Side-chain changes in a nanobody directed at an Amycolatopsis aminotransferase domain protein

The target was an aminotransferase class I/classII domain-containing protein from an unclassified Amycolatopsis.

Target sequence: MAEGGFARHVRRMRKVYRDRHELLSRLLVRDFAGVLTPLPSTAGLHLSAASAFDTGSWVRRARHHGVRLYSLGDFGAGERRHGLVFGYGAVAAERIEPGLARLRSLADRGAG

Starting nanobody, numbered sequentially along the chain: QVQLVETGGGLVQAGGSLRLSCAASGNTFSLLGVGWYRQAPGKQRELVAAIAATGLIFYADSVQGRFTISRDNAKNAVYLQMNSLTPEDTAVYFCNAILLRGDNVLDYESYWGQGTQVTVSS

Folding the sequences together gives this model.
């Protein structure tokens, strides 16, 4: 095993993902505070945010417009069933802020 | 240092209206967002409506079309206009404000008001 090359790659990617996670967290707080609440994450390549509102149509519109996200929790019995999951493992950092701006513009604000 | 004051609660007949106010006062901070929550006796506190600094708004399904949240930046206040009230809306309503001191947005703070009682009689 080429431990030097692989180990360096892993460290580099950990920093990249940490930086993306921090950027996404900062933008969610700055622009969505009160509407979305970032949840503590145990997964390294995803960030979950809770909502008390049904986000299904919002997620569908966002995915149609190329925003990479998923609905939170489809199988919870009687608990929080709404929210978003952002995958940042394959998204370049410079695409995160435009993606969130797109997501914000697609909120249910009236007939399109 | 921060005081969060809810006003506007009271007793109202079914079909009536109330306007709740949430005003944050204190030393230097930015108001990032506000959520209105309510808690009826024996029930869990639930989010009713929220508004972010960018104007992004969400409502719980049970109040959609009847309640309107708005923000007055000049007064650093957020309002909840509640129309077509029913006895099911009876609860203590709480304002939760997300405030930022300084420049690091991840150092935000969450403050709760004391709550204001809304009682809707049939």
């Amino acid at each position: 095993m080429a431990e030097g090359g692989f180990a360096r790659h892993v460290r580099r990617m950990r920093k990249v993902y940490r930086d993306r996670h921090e950027l996404l967290s900062r933008l969610l707080v700055r622009d969505f505070a009160g509407v979305l609440t970032p949840l503590p994450s145990t997964a390294g390549l995803h960030l979950s945010a809770a909502s008390a509102f049904d986000t299904g149509s919002w997620v569908r519109r966002a995915r149609h417009h190329g925003v990479r996200l998923y609905s939170l929790g489809d199988f919870g019995a009687g608990e929080r069933r709404h929210g978003l999951v952002f995958g940042y493992g394959a998204v370049a950092a410079e695409r995160i802020e435009p993606g969130l701006a797109r997501l914000r513009s697609l909120a249910d604000r009236g007939a399109g | 240092q921060v005081q969060l004051v809810e006003t506007g609660g009271g007793l109202v007949q079914a079909g009536g209206s109330l306007r709740l106010s949430c005003a944050a006062s204190g030393n230097t901070f930015s108001l990032l967002g506000v959520g209105w929550y309510r808690q009826a006796p024996g029930k869990q506190r639930e989010l009713v409506a929220a508004i972010a600094a960018t104007g992004l708004i969400f409502y719980a399904d049970s109040v959609q079309g009847r309640f309107t949240i708005s923000r007055d930046n000049a007064k650093n206040a957020v309002y909840l206009q509640m129309n077509s009230l029913t006895p099911e809306d009876t609860a203590v309503y709480f304002c939760n404000a997300i405030l930022l001191r300084g420049d690091n947005v991840l150092d935000y703070e969450s403050y709760w008001g004391q709550g204001t009682q809304v009682t809707v009689s049939s």

All structures and effects on binding were predicted by a computer model rather than measured.

Binding with the nanobody's glycine 33 changed to serine was predicted to worsen sharply. This CDR1 glycine had only grazed the target's Ala33, and the variant could not be placed reliably on the target. There may have been too little room for even a small side chain.

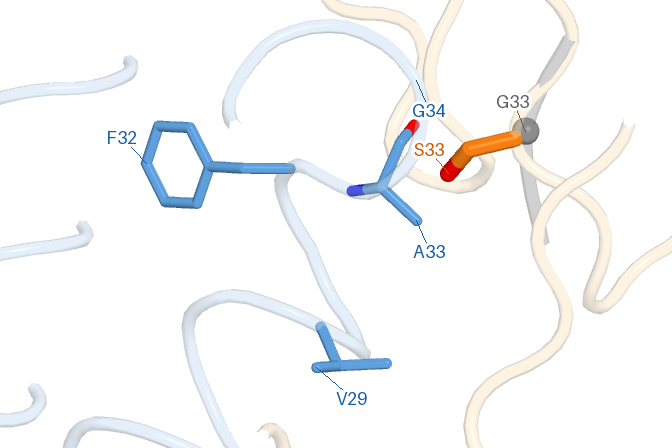
Glycine 33 to serine, overlaid on the earlier design's pose near target Val29, Phe32, Ala33 and Gly34, with the old side chain gray, the new one orange and target residues blue. Only one of the repeated predictions is pictured each time, with dashes for its possible hydrogen bonds; the text goes by what most predictions agree on, which may be fewer bonds.

Per the model, changing phenylalanine 58 to glycine in CDR2 probably enhanced recognition of the target. The ring had packed against the target's Val35, Phe53 and Trp58, whereas glycine merely brushed Val35 and Phe53. However, the nanobody's Ala50 now packed on target Phe53, and its Leu56 on target Trp58. Removing the ring may have let these neighbors settle against the hydrophobic patch. This variant became the working design.

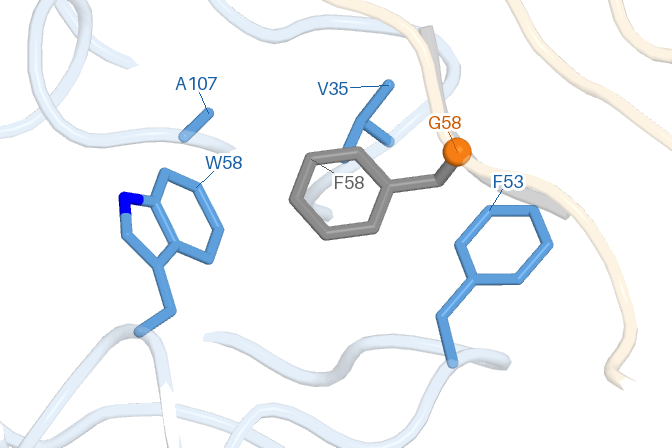
Phenylalanine 58 to glycine, with target Val35, Phe53, Trp58 and Ala107.

Glycine 33 to serine, made on this new background, was predicted to underperform the working design by a wide margin. The light contact with target Ala33 again gave way to an uncertain binding position, suggesting that the space opened in CDR2 did not help accommodate serine.

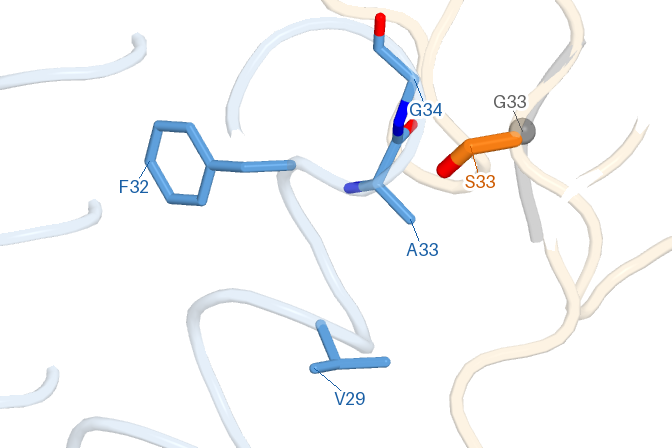
Glycine 33 to serine, overlaid on the earlier design's pose near target Val29, Phe32, Ala33 and Gly34.

Changing leucine 106 to tryptophan in CDR3 was a large predicted loss for binding. Leucine had lain against Ser25 and Arg26 on a target helix, and with tryptophan no dependable complex emerged. The rigid indole was possibly too large for that surface.

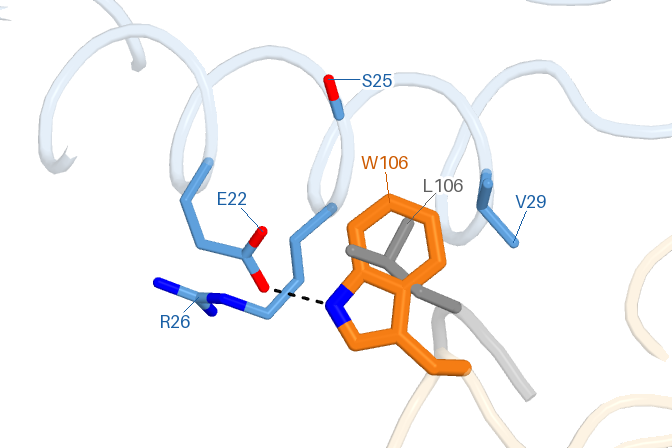
Leucine 106 to tryptophan, with target Glu22, Ser25, Arg26 and Val29.

From what the model indicated, isoleucine 98 to glutamine in CDR3 likely enhanced binding. Isoleucine had packed on the target's Ala33, while glutamine touched Ala33 and Gly34 only lightly. The nanobody's Leu106 gained packing on target Val29, and its Asn104 lost a hydrogen bond to target Arg26. Replacing the branched side chain may have let CDR3 sit better on the helix, although the contacts did not fully explain the gain. The change was carried forward alongside Gly58.

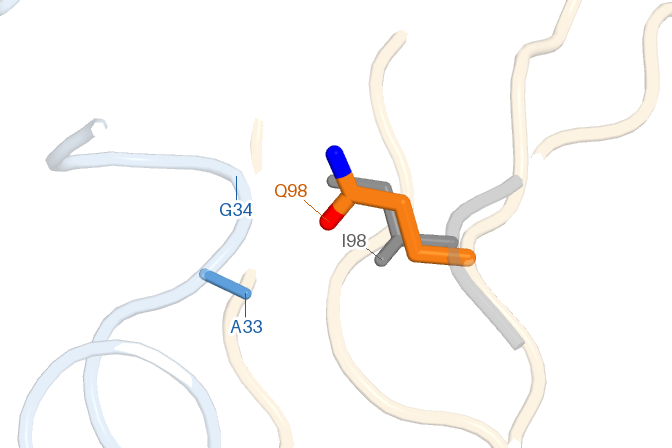
Isoleucine 98 to glutamine, with target Ala33 and Gly34.

For glycine 33 to serine, now combined with Gly58 and Gln98, the model expected binding to fall steeply. Glycine had skimmed the target's Ala33 and Gly34, and serine left the binding position unresolved. The same result on each background suggested a local need for glycine, either for its size or for its backbone freedom.

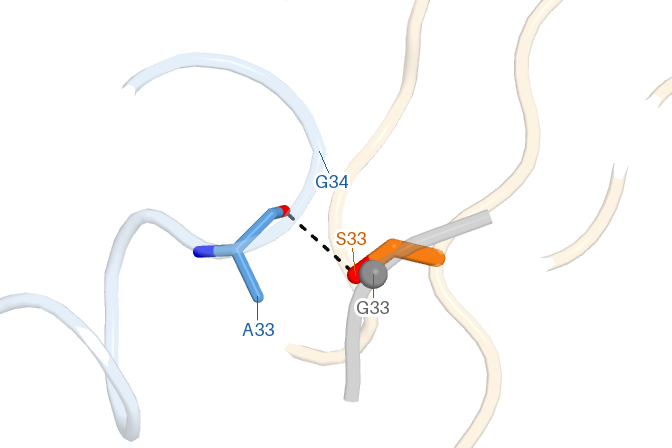
Glycine 33 to serine, with target Ala33 and Gly34.

Binding with isoleucine 57 changed to valine in CDR2 was predicted to hold. Isoleucine had made slight contact with the target's Val35, Ala111 and Gly112, and valine did likewise with Val35 and Gly110. The nanobody's Leu47 lost its packing on target Ala52 at no evident cost. The position appeared peripheral, and the working design kept isoleucine.

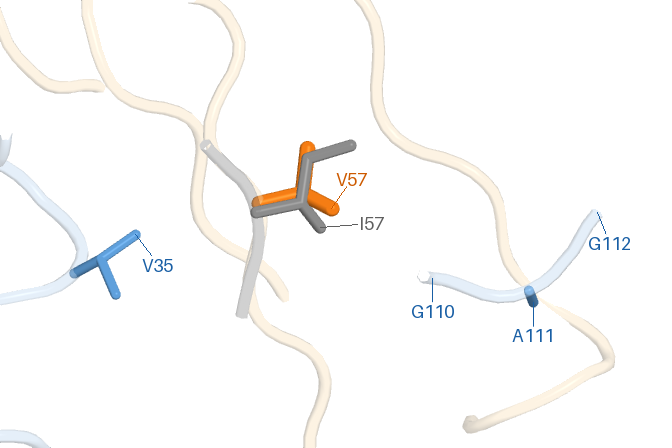
Isoleucine 57 to valine, with target Val35, Gly110, Ala111 and Gly112.

Per the model, threonine 54 to serine in CDR2 probably impaired recognition severely. Threonine had formed a hydrogen bond to the backbone of the target's Asp31 and packed against Asp31 and Arg104. Serine kept both interactions with Asp31 but lost the packing on Arg104. Since serine lacks only a methyl group, that group seemed important, and the hydrogen bond alone insufficient.

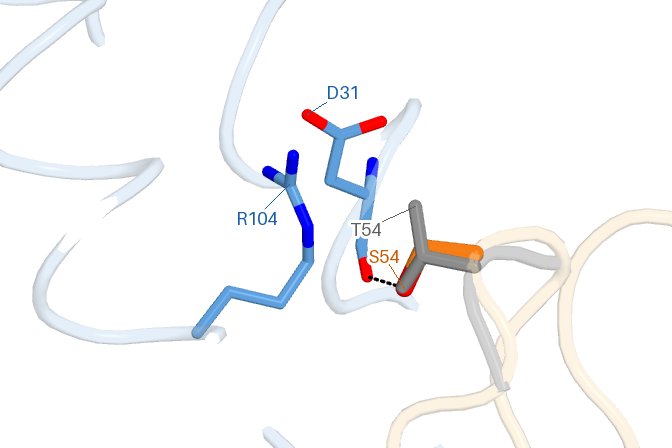
Threonine 54 to serine, with target Asp31 and Arg104.

Glycine 55 to proline in CDR2 was predicted to fall far short of the working design. Glycine had no consistent contact with the target, so direct contacts did not explain why the variant lacked a credible bound arrangement. Proline restricts the backbone and may have distorted the loop carrying the nanobody's Thr54 and Leu56.

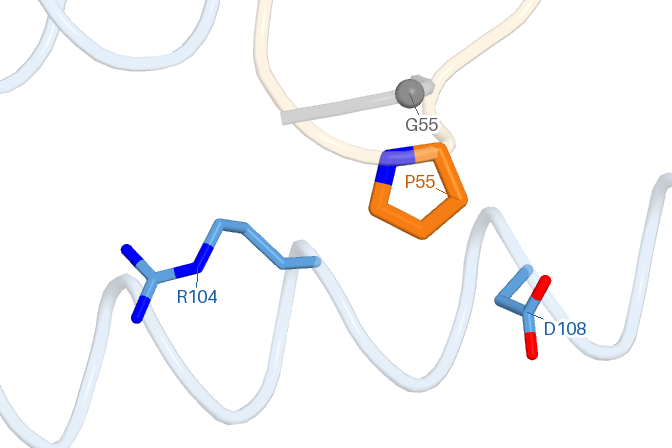
Glycine 55 to proline, with target Arg104 and Asp108.

Changing the nanobody's alanine 52 to threonine was a major predicted loss for binding. This CDR2 alanine had rested on the target's Phe32, and the variant had no well-defined position on the target. A larger, branched and more polar side chain probably fitted poorly where a methyl group had met the aromatic residue.

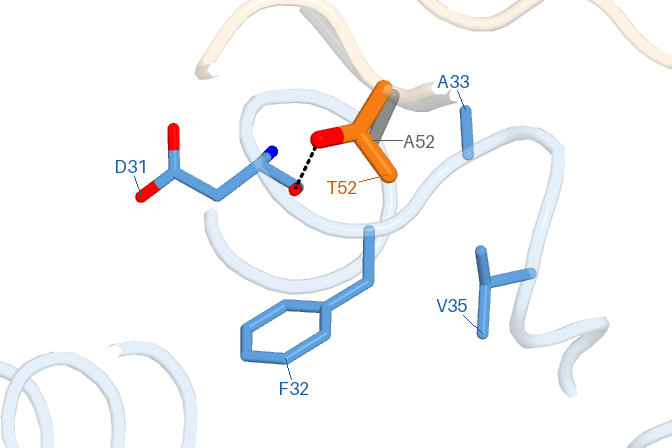
Alanine 52 to threonine, with target Asp31, Phe32, Ala33 and Val35.

The model indicated that leucine 32 to isoleucine in CDR1 likely diminished binding greatly. Leucine had been in marginal contact with the target's Val29, Arg30 and Ala33. Isoleucine packed more firmly on Ala33, but the nanobody's Val105 lost its packing on target Arg30, and its Leu106 on target Val29. Branching nearer the backbone may have won a local contact while displacing CDR3 from the helix.

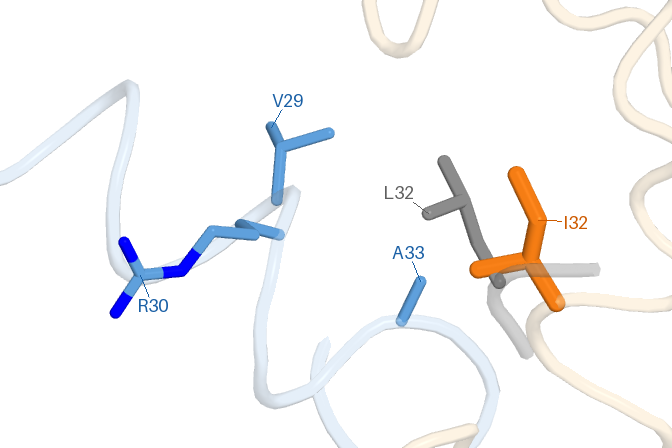
Leucine 32 to isoleucine, with target Val29, Arg30 and Ala33.

For threonine 54 to glutamine, the model expected binding to drop markedly. No trustworthy complex replaced the one in which threonine had engaged the target's Asp31 and Arg104. Glutamine can form hydrogen bonds, but its amide probably reached too far to take over from the hydroxyl.

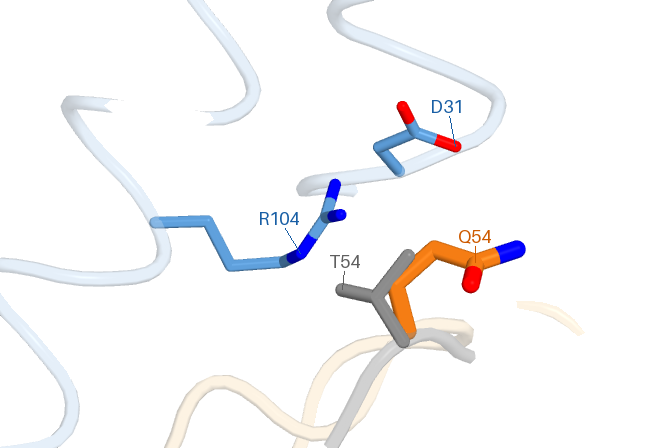
Threonine 54 to glutamine, with target Asp31 and Arg104.

Binding with leucine 106 changed to glutamate was predicted to worsen greatly. Leucine had covered the target's Ser25, Arg26 and Val29, and the variant could not be positioned with confidence. Although glutamate might in principle pair with Arg26, this result and the tryptophan result suggested a need for a nonpolar side chain of moderate size.

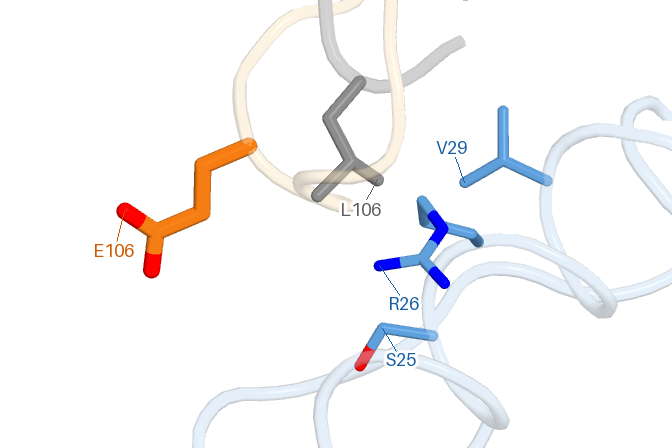
Leucine 106 to glutamate, overlaid on the earlier design's pose near target Ser25, Arg26 and Val29.

Per the model, isoleucine 57 to leucine probably left recognition intact. Leucine packed on the target's Gly110, replacing isoleucine's glancing contacts with Val35, Ala111 and Gly112. As with valine, the exact aliphatic shape seemed to matter little, and the working design was unchanged.

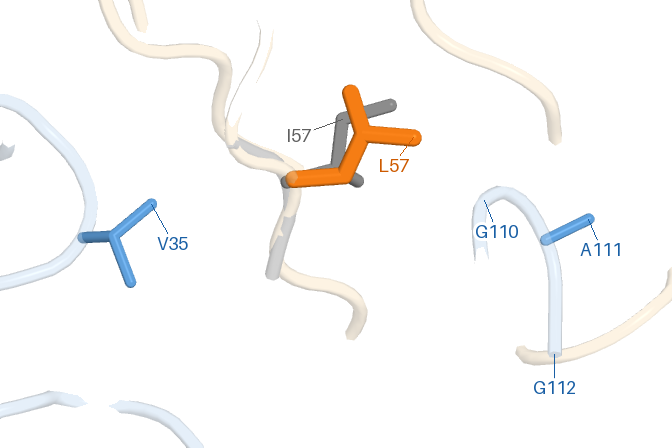
Isoleucine 57 to leucine, with target Val35, Gly110, Ala111 and Gly112.

Threonine 54 to tryptophan was predicted to perform far below the working design. The model found no convincing way to seat the variant. The indole probably could not fit where threonine had met the target's Asp31 and Arg104.

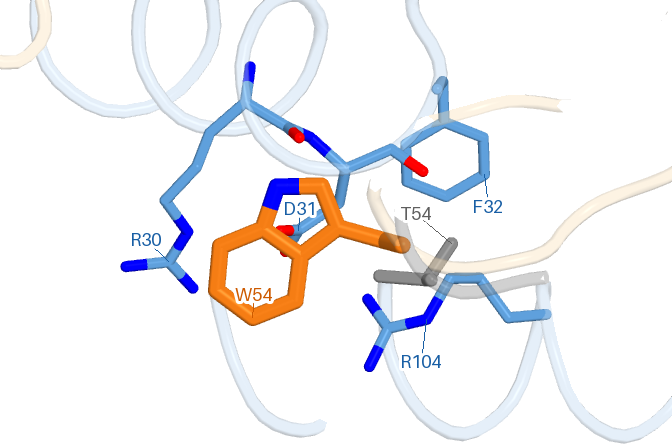
Threonine 54 to tryptophan, overlaid on the earlier design's pose near target Arg30, Asp31, Phe32 and Arg104.

Threonine 54 to leucine was a heavy predicted loss for binding, and the variant's placement was uncertain. Leucine offered nonpolar surface, but it was larger than threonine and had no hydroxyl for the backbone of target Asp31. Together with serine, it suggested that the site needed both close packing and a hydrogen bond.

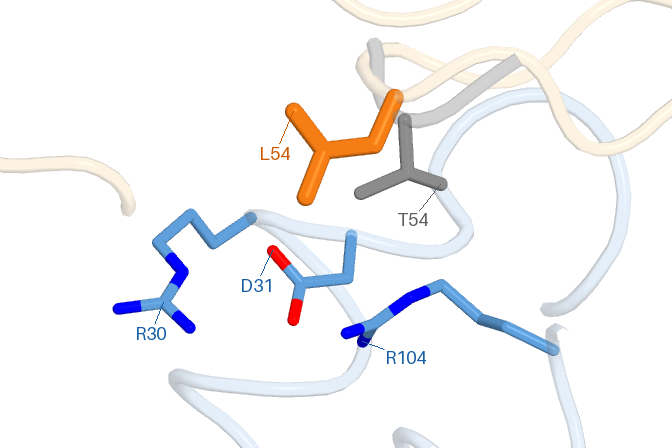
Threonine 54 to leucine, with target Arg30, Asp31 and Arg104.

According to the model, threonine 54 to arginine likely weakened binding substantially. No reliable bound structure was obtained. Arginine might have complemented the charge of target Asp31, but threonine's hydrogen bond had been to that residue's backbone. The long, positive side chain may also have crowded and repelled target Arg104.

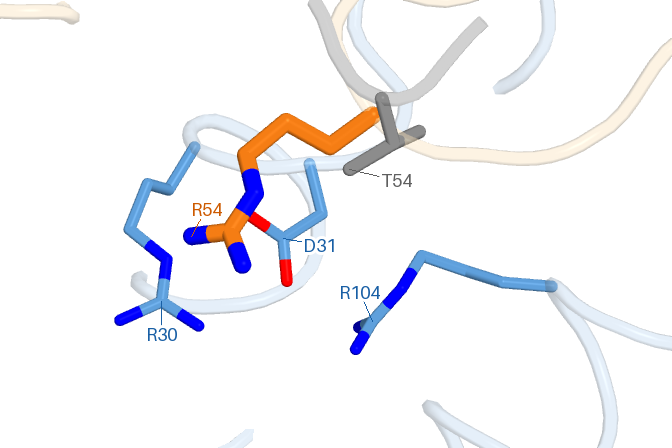
Threonine 54 to arginine, with target Arg30, Asp31 and Arg104.

The best design overall combined phenylalanine 58 to glycine with isoleucine 98 to glutamine. It was predicted to bind far better than the starting nanobody, with moderate confidence in the modelled interface.

Final sequence: QVQLVETGGGLVQAGGSLRLSCAASGNTFSLLGVGWYRQAPGKQRELVAAIAATGLIGYADSVQGRFTISRDNAKNAVYLQMNSLTPEDTAVYFCNAQLLRGDNVLDYESYWGQGTQVTVSS

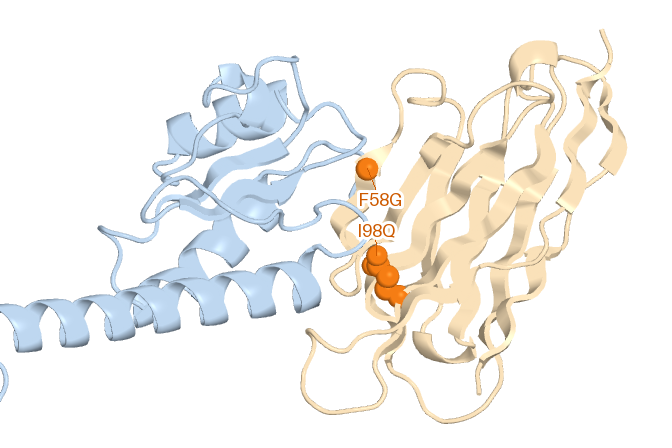
The final complex, with the target pale blue, the nanobody pale orange and the changed positions, Gly58 and Gln98, as orange spheres.

The predictions favored a binder that fitted closely with small and medium side chains. In CDR2, Thr54 supplied a hydroxyl for the backbone of target Asp31 and packed on Arg104, and every replacement tested there fared far worse. The nanobody's Ala52 and Leu56 met target Phe32, with Leu56 also reaching Val35 and Trp58. Its Ala50 and framework Leu47 packed on target Phe53. In CDR3, Val105, Leu106 and Tyr108 covered the target helix from Ser25 to Arg30, with leucine preferred to a bulky or charged residue at position 106.

Around these nanobody positions, the model favored glycine at 33, 55 and 58, leucine at 32 and glutamine at 98, while position 57 accepted each aliphatic residue tested. It disfavored added bulk at 33, 52, 54 and 106, loss of the methyl group at 54, proline at 55 and isoleucine at 32. Both predicted gains came from changes that loosened a residue's own contacts while other residues gained packing, which suggested that the fit of whole loops mattered more than adding contact at any one position.